# Redesigning a nanobody, side chain by side chain

The target is an organic solvent tolerance-like N-terminal domain-containing protein from Gammaproteobacteria.

Target sequence: MIKKILSLFLACSLYAGEPDDLVINSDKVNIANNENKVIFSENISIDSGMVLINANKAIYDNDTKIIEITGNPSSLKSLDNKKDFYGSASKIVFYNNEKVHLIGNAKMKYDNMTISSEKIIFSPSSGFIESN

Starting nanobody, numbered sequentially like the target: QVQLVESGGGLVQPRGSLRLSCAASGFTFFPNLISWYRQAPGKEREMVSTIIDSIKSKNYSDSVKGRFTISRDNAKNTVYLHMNSLKPEDTAVYYCNARDGSLNPWGQGTQVTVSS

Here is the predicted structure of the unmutated complex.
Amino acid sequence: MIKKILSLFLACSLYAGEPDDLVINSDKVNIANNENKVIFSENISIDSGMVLINANKAIYDNDTKIIEITGNPSSLKSLDNKKDFYGSASKIVFYNNEKVHLIGNAKMKYDNMTISSEKIIFSPSSGFIESN
Amino acid sequence: QVQLVESGGGLVQPRGSLRLSCAASGFTFFPNLISWYRQAPGKEREMVSTIIDSIKSKNYSDSVKGRFTISRDNAKNTVYLHMNSLKPEDTAVYYCNARDGSLNPWGQGTQVTVSS
């Protein structure tokens, strides 16, 4: 019961897909020597509760909680069918559900618009998009 | 004053099971990133499993996937390594490690010996 209650406590926090929880899956994980960073390699999947990111490599910074993601290309898509967005770039920097940077041949399709730039700043929570 | 203490090692038969514990003390908060490593005689220390609580990430080396499971009990400030289907190749000293800013503390290790 107590172990199930602890799982239920996490499930009570997780069953609704909490906005602050990130789930990272990969085939391989290494921890960088003398650094507070975790390197995820091969078949990266990052679920933020609002977006799903797929890529080849991710570096998690345990100090800042920022994730630097790279792929050929890295991709990002909405988890909500009502908000249909898709993005791709060589690199994605995930700060949180309010701030994501798409860098390097960045493309974003959102609400019948297509944006291409070297850098796109995107807010999954608000839908705000900025490009240079 | 930060400390990690491993326990639960021992001598076990092949295909047996063991549960290792890593108890943390002296930290302001139970560290977010805790890992198990192992070192066999004459070999380099290698990562076995990592748990990152903030992103609900549990990760395993290829050599232990499907056999080992990492878990965390925040109330007890303890991380566990559940080892099943043990093989002679799993014989090593097992260490836990935490990453907390610039701090990189290690435990003293616990010996796991899988007889042949």

All structures and binding outcomes here are computed predictions, not measurements.

## L33F+D100H

Q: Binder L33, in CDR1, rests against target V38 and N62, while D100, in CDR3, grazes target N36. Should we expect L33F+D100H to improve the starting design?

A: No, expect a large decline. The model cannot place this design reliably, so neither replacement can be singled out. The starting design remains the current lead.

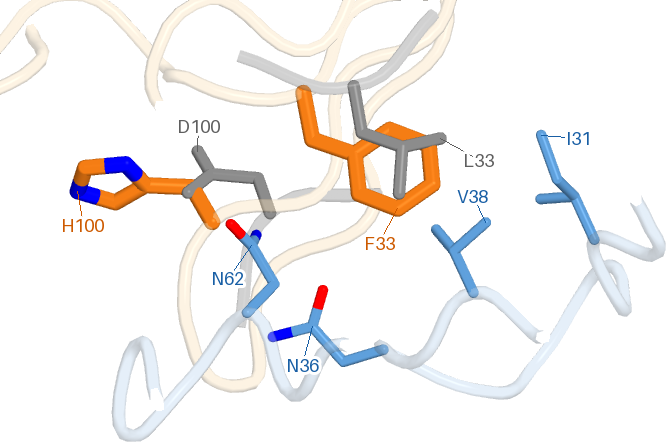
L33F+D100H near target I31, N36, V38 and N62, with old side chains gray, new ones orange and target residues blue. Throughout, dashed lines are the polar contacts of just the one model drawn; the text goes by what most predictions agree on, which may be fewer bonds.

## I55D+G101E

Q: Binder I55, in CDR2, nestles against target L22, I24, F40 and Y60, while G101, in CDR3, brushes target N36 and D63. How would binding shift with I55D+G101E?

A: It would likely weaken sharply. No dependable pose emerges. Burying aspartate in a hydrophobic patch may be costly, and glutamate could repel target D63.

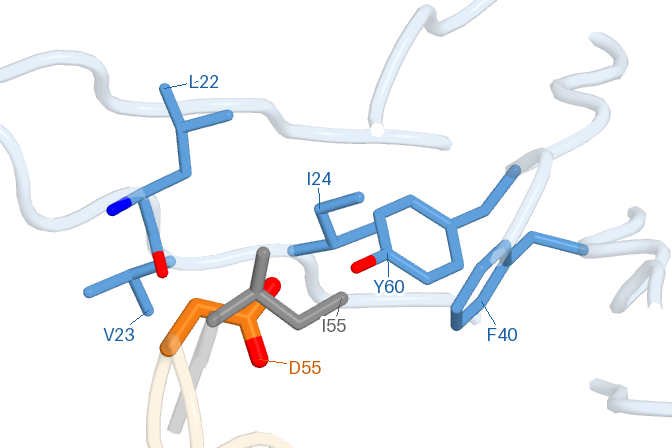
I55D overlaid on the earlier pose, near target L22, I24, F40 and Y60.

## N59D+R99H

Q: Binder N59, in CDR2, touches target V29. Binder R99, in CDR3, hydrogen-bonds to the backbones of target A32 and E35, and through its own backbone to target N62. Does N59D+R99H compromise binding?

A: Yes, predicted binding suffers. The aspartate still touches target V29. Histidine keeps the target N62 bond, meets I31 and bonds to N33, but loses A32 and E35. Those losses, or the more negative charge, may be responsible.

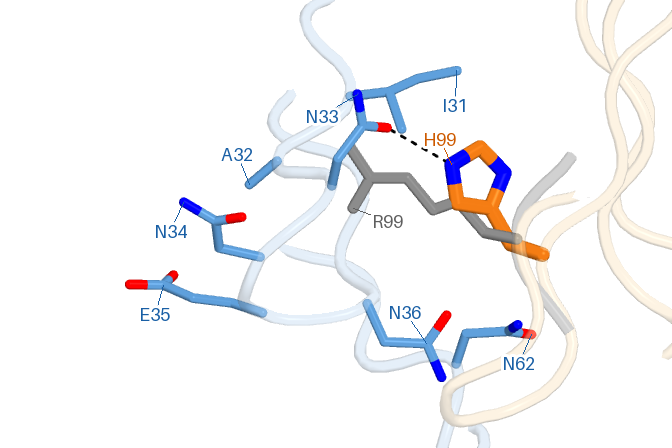
R99H among target I31, A32, N33, E35 and N62.

## S54F+S57Y

Q: In CDR2, S54 hydrogen-bonds to target Y60, and S57 just reaches target I24 and F40. Would ordering S54F+S57Y give me a better binder?

A: Yes, a better binder is predicted, and it becomes the current lead. F54 lies against target E18, P19 and K65, and Y57 against target V29 and F40. Together, the rings plausibly cover enough surface to repay the lost hydrogen bond and binder I55's lost contact with target I24.

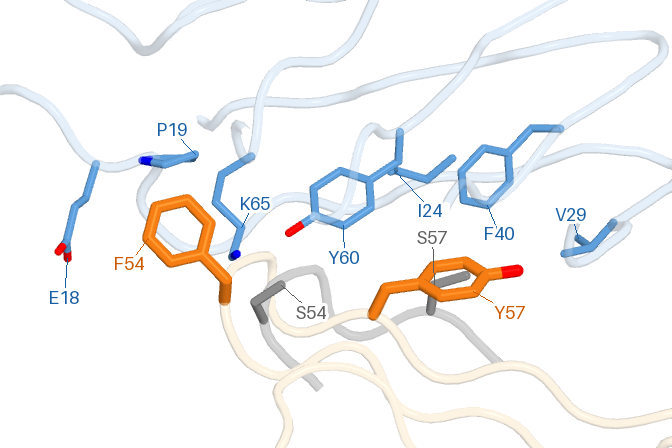
S54F+S57Y with target E18, P19, V29, F40, Y60 and K65.

## I55W

Q: Binder I55 now sits against target L22 and Y60. Does I55W improve recognition?

A: No, modelled recognition worsens. Tryptophan keeps both partners, adds target P19, I67, F94, Y95 and N96, and hydrogen-bonds to the backbones of target L22 and K65. These gains don't explain the decline, though accommodating the ring may cause strain.

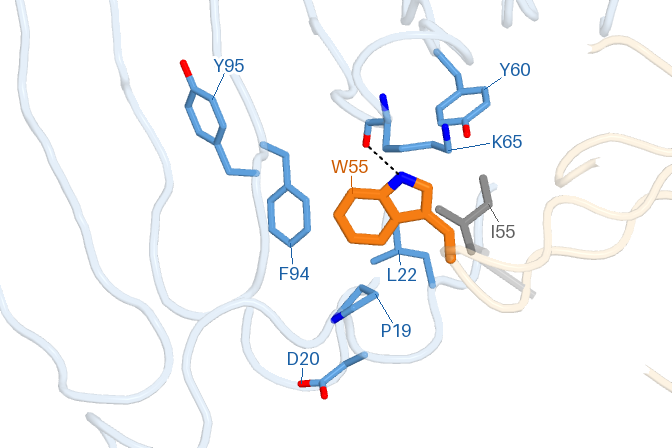
I55W among target P19, L22, Y60, K65, F94 and Y95.

## N59I

Q: Binder N59 now only skims target V29. Does N59I give better affinity than the current lead has?

A: No, predicted affinity is poorer. Isoleucine settles against target V29 and I31, a seemingly suitable hydrophobic match that leaves the result unexplained.

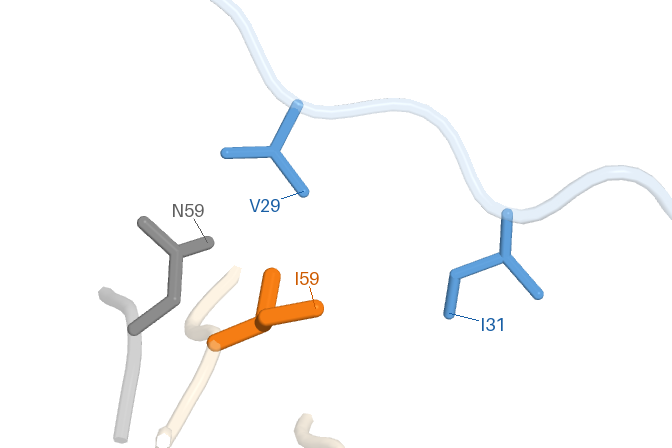
N59I beside target V29 and I31.

## N104W

Q: Binder N104, in CDR3, has no lasting contact with the target. If we introduce N104W, should we expect improvement?

A: No, expect a decline. Tryptophan finds no consistent partner either, although binder I55 regains target I24. The cause may be indirect, perhaps a change in loop shape.

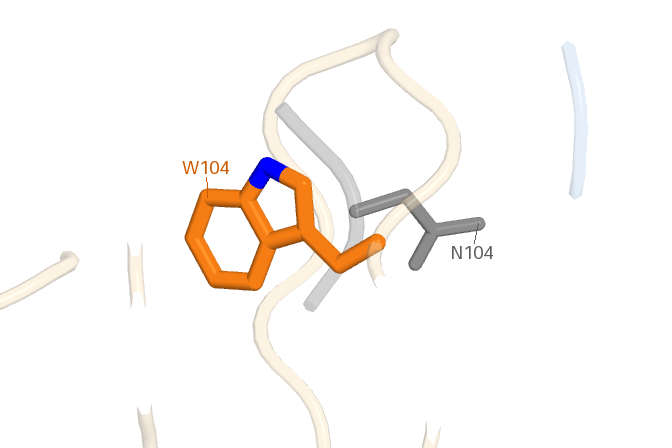
N104W with the old binder overlaid on the new pose and no target residue close enough to draw.

## D100N

Q: Binder D100 makes only glancing contact with target N36. How would binding shift with D100N?

A: It would likely weaken greatly. Asparagine makes the same faint contact, so the interface offers no explanation. The two residues are similar in size, suggesting that aspartate's charge matters, possibly for holding CDR3 in shape.

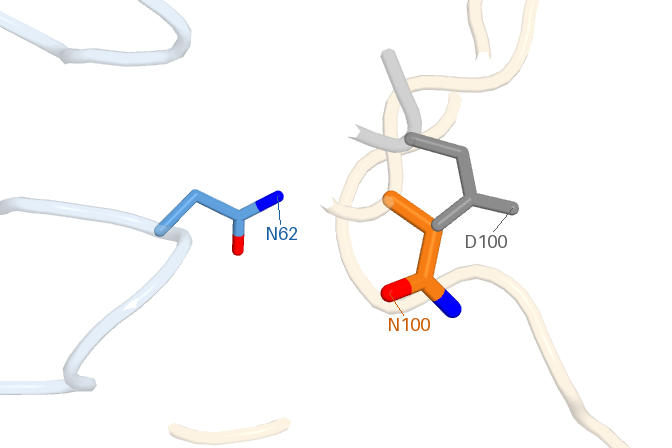
D100N near target N62.

## I55W+Y57R

Q: Binder I55 contacts target L22 and Y60, while binder Y57 covers target V29 and F40. Does I55W+Y57R compromise binding?

A: Yes, predicted binding is severely compromised, and the pose is uncertain. I55W is already unfavorable alone, and charged arginine may be a poor match for the hydrophobic surface under the tyrosine.

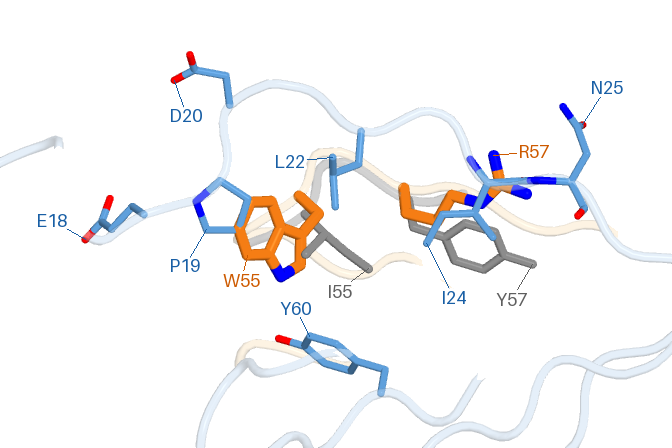
I55W+Y57R overlaid on the earlier pose, near target L22, I24 and Y60.

## F54L+G101A

Q: Binder F54 leans on target E18, P19 and K65, while binder G101 grazes target N36 and D63. Would ordering F54L+G101A give me a better binder?

A: No, expect a worse one. Leucine retains only target K65, while alanine keeps glycine's light contacts. Either reduced coverage or a stiffer CDR3 could contribute.

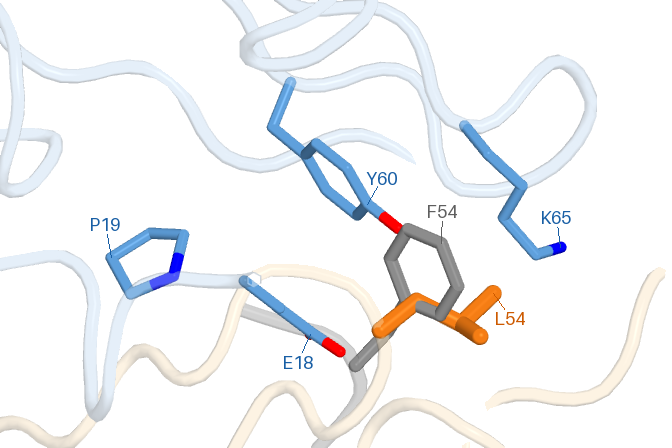
F54L beside target E18, P19, Y60 and K65.

## R99Q

Q: Binder R99 now hydrogen-bonds to the backbone of target A32, and through its own backbone to target N62. Does R99Q improve recognition?

A: Yes, predicted recognition improves, and R99Q joins the current lead. Glutamine keeps the target N62 bond and trades A32 for packing and a hydrogen bond with N33. Binder I55 also gains a backbone-to-backbone bond with target L22. Histidine reaches target N33 too, in the weaker N59D+R99H design, so overall fit may matter more than that bond alone.

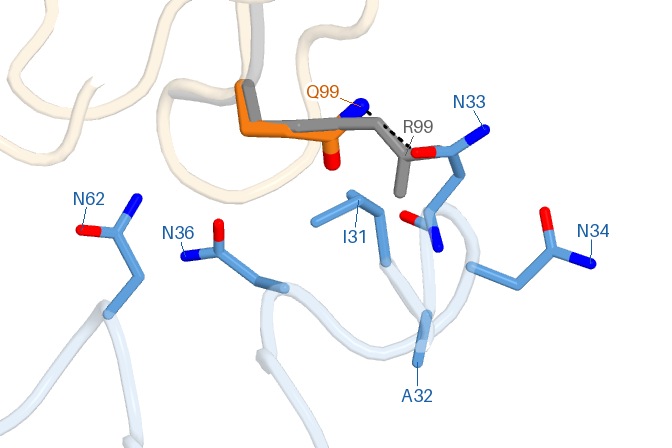
R99Q among target A32, N33 and N62.

## K56H+D100T

Q: Binder K56, in CDR2, lies against target D21, and binder D100 still brushes target N36. Does K56H+D100T give better affinity than the current lead has?

A: No, computed affinity is far poorer, with no trustworthy pose. Losing the aspartate may hurt, as D100N suggests, but so may losing lysine's attraction to target D21.

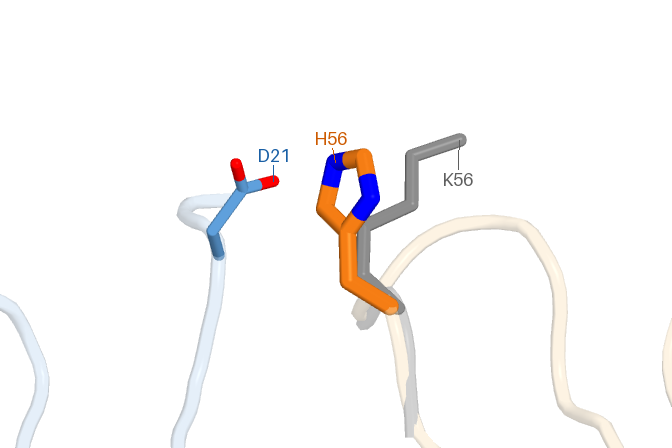
K56H overlaid on the earlier pose, beside target D21.

## L33Y+N104M

Q: Binder L33 meets target V38 and N62, and binder N104 now skims target N33. Should we expect L33Y+N104M to help?

A: No, expect a steep decline. The model settles on no clear pose. Along with L33F+D100H, this hints that a ring is too bulky at binder position 33, though neither ring is tested alone.

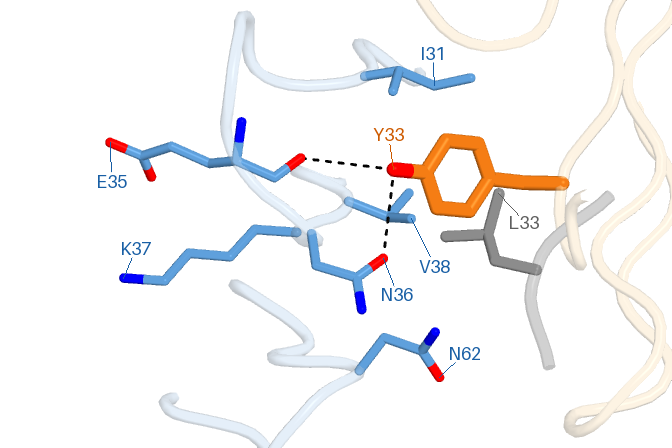
L33Y near target I31, N36, V38 and N62.

## I55V

Q: Binder I55 presses against target L22 and Y60 and shares a backbone hydrogen bond with L22. How would binding shift with I55V?

A: It would likely weaken a great deal. Valine touches target L22, I24 and Y60, but the backbone bond disappears. Binder L33 loses target V38, and binder Y57 moves from target I24 to V29. The shorter side chain may reseat the interface.

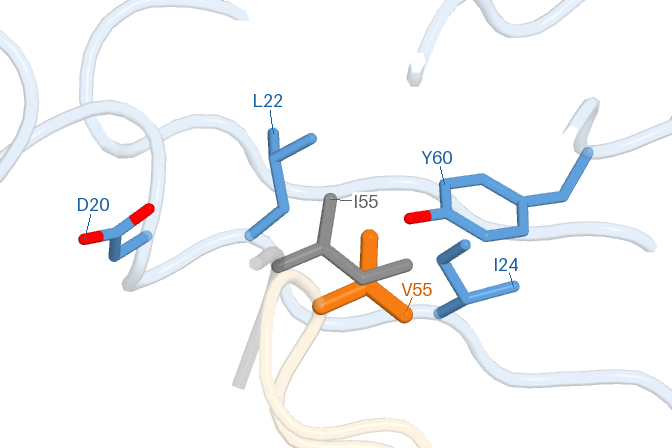
I55V among target L22, I24 and Y60.

## N59W

Q: Binder N59 still just reaches target V29. Does N59W compromise binding?

A: No, predicted binding is about the same, and the current lead stays. Tryptophan rests on target V29, while binder Q99 and framework residue M47 gain target I31. Losing the bond from binder Q99 to target N33 may offset these gains.

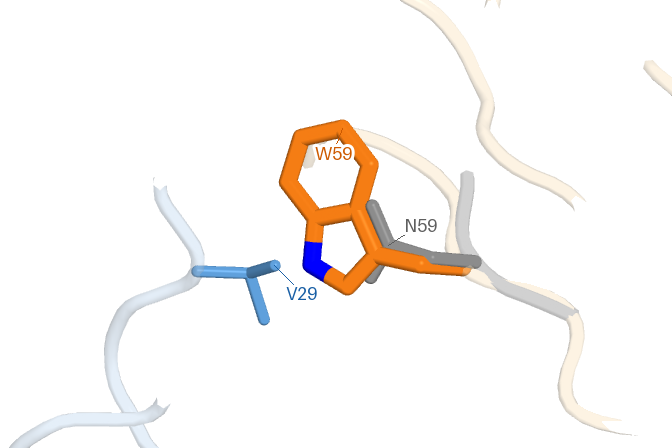
N59W beside target V29.

## L33I+Y57W

Q: Binder L33 contacts target V38 and N62, and binder Y57 now covers target I24 and F40. Would ordering L33I+Y57W give me a better binder?

A: Yes, the model predicts one, and both replacements enter the current lead. Isoleucine fits against target Y60 and N62. Tryptophan spans target I24, V29 and F40 and hydrogen-bonds to I24's backbone. Its broad ring seems suited to these hydrophobic strand residues, but either replacement could supply the gain.

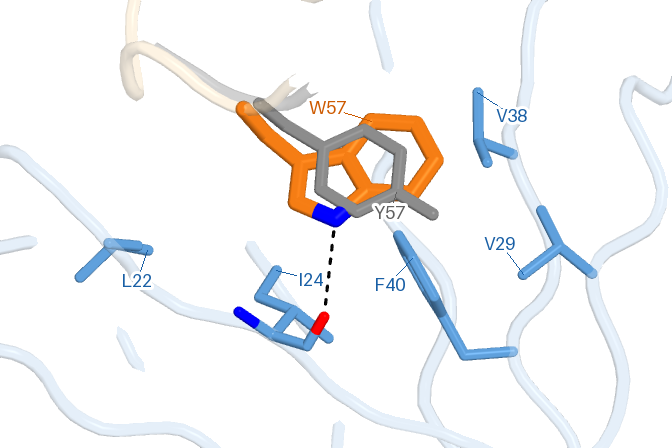
Y57W with target I24, V29 and F40.

## N32G

Q: Binder N32, in CDR1, hydrogen-bonds to target Y60 and N62 and touches K65. Does N32G improve recognition?

A: No, modelled recognition is much worse. Glycine only grazes target N62. Binder P31 gains backbone bonds to target N62 and K65, but binder I33, I52 and I55 lose interactions with target Y60, V38 and L22, respectively. Asparagine probably anchors the surrounding interface.

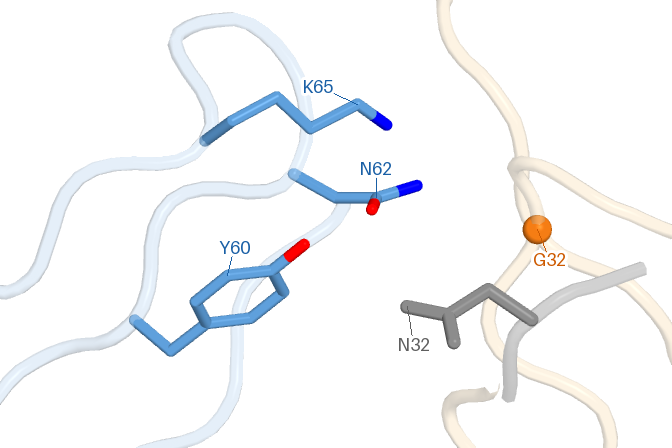
N32G beside target Y60, N62 and K65.

## The final design

The best design carries L33I+S54F+S57W+R99Q. It has a confidently modelled interface and is predicted to bind far better than the start.

Final sequence: QVQLVESGGGLVQPRGSLRLSCAASGFTFFPNIISWYRQAPGKEREMVSTIIDFIKWKNYSDSVKGRFTISRDNAKNTVYLHMNSLKPEDTAVYYCNAQDGSLNPWGQGTQVTVSS

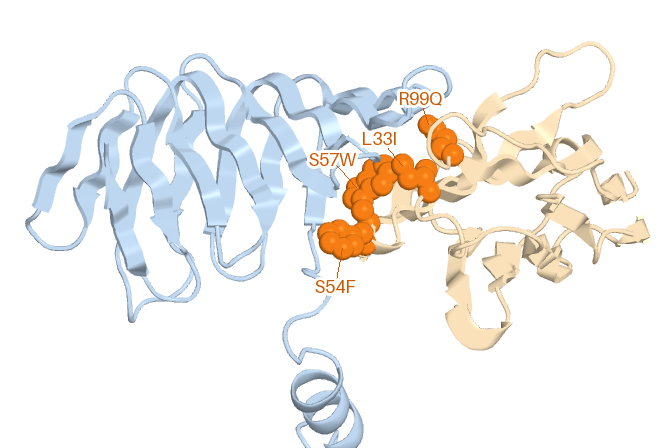
The final complex, with the target pale blue, the binder pale orange and the L33I+S54F+S57W+R99Q side chains as orange spheres.

## What this target wants

The predictions favor hydrophobic packing from CDR2: I52 against target V38 and Y60, aromatic F54 against target K65, and broad W57 across target I24, V29 and F40. Beside target L22 and Y60, binder position 55 prefers isoleucine to both smaller valine and larger tryptophan.

They also favor neutral amides as polar anchors, with binder N32 bonding to target Y60 and N62, and binder Q99 to target N33. An aliphatic side chain appears to suit binder position 33, and binder D100 is worth keeping despite its faint contact.

On the binder, the predictions discourage glycine at 32, isoleucine at 59 and tryptophan at 104. Paired replacements warn, less certainly, against rings at 33 and charges at 55 or 57. Added contact alone does not ensure better predicted binding.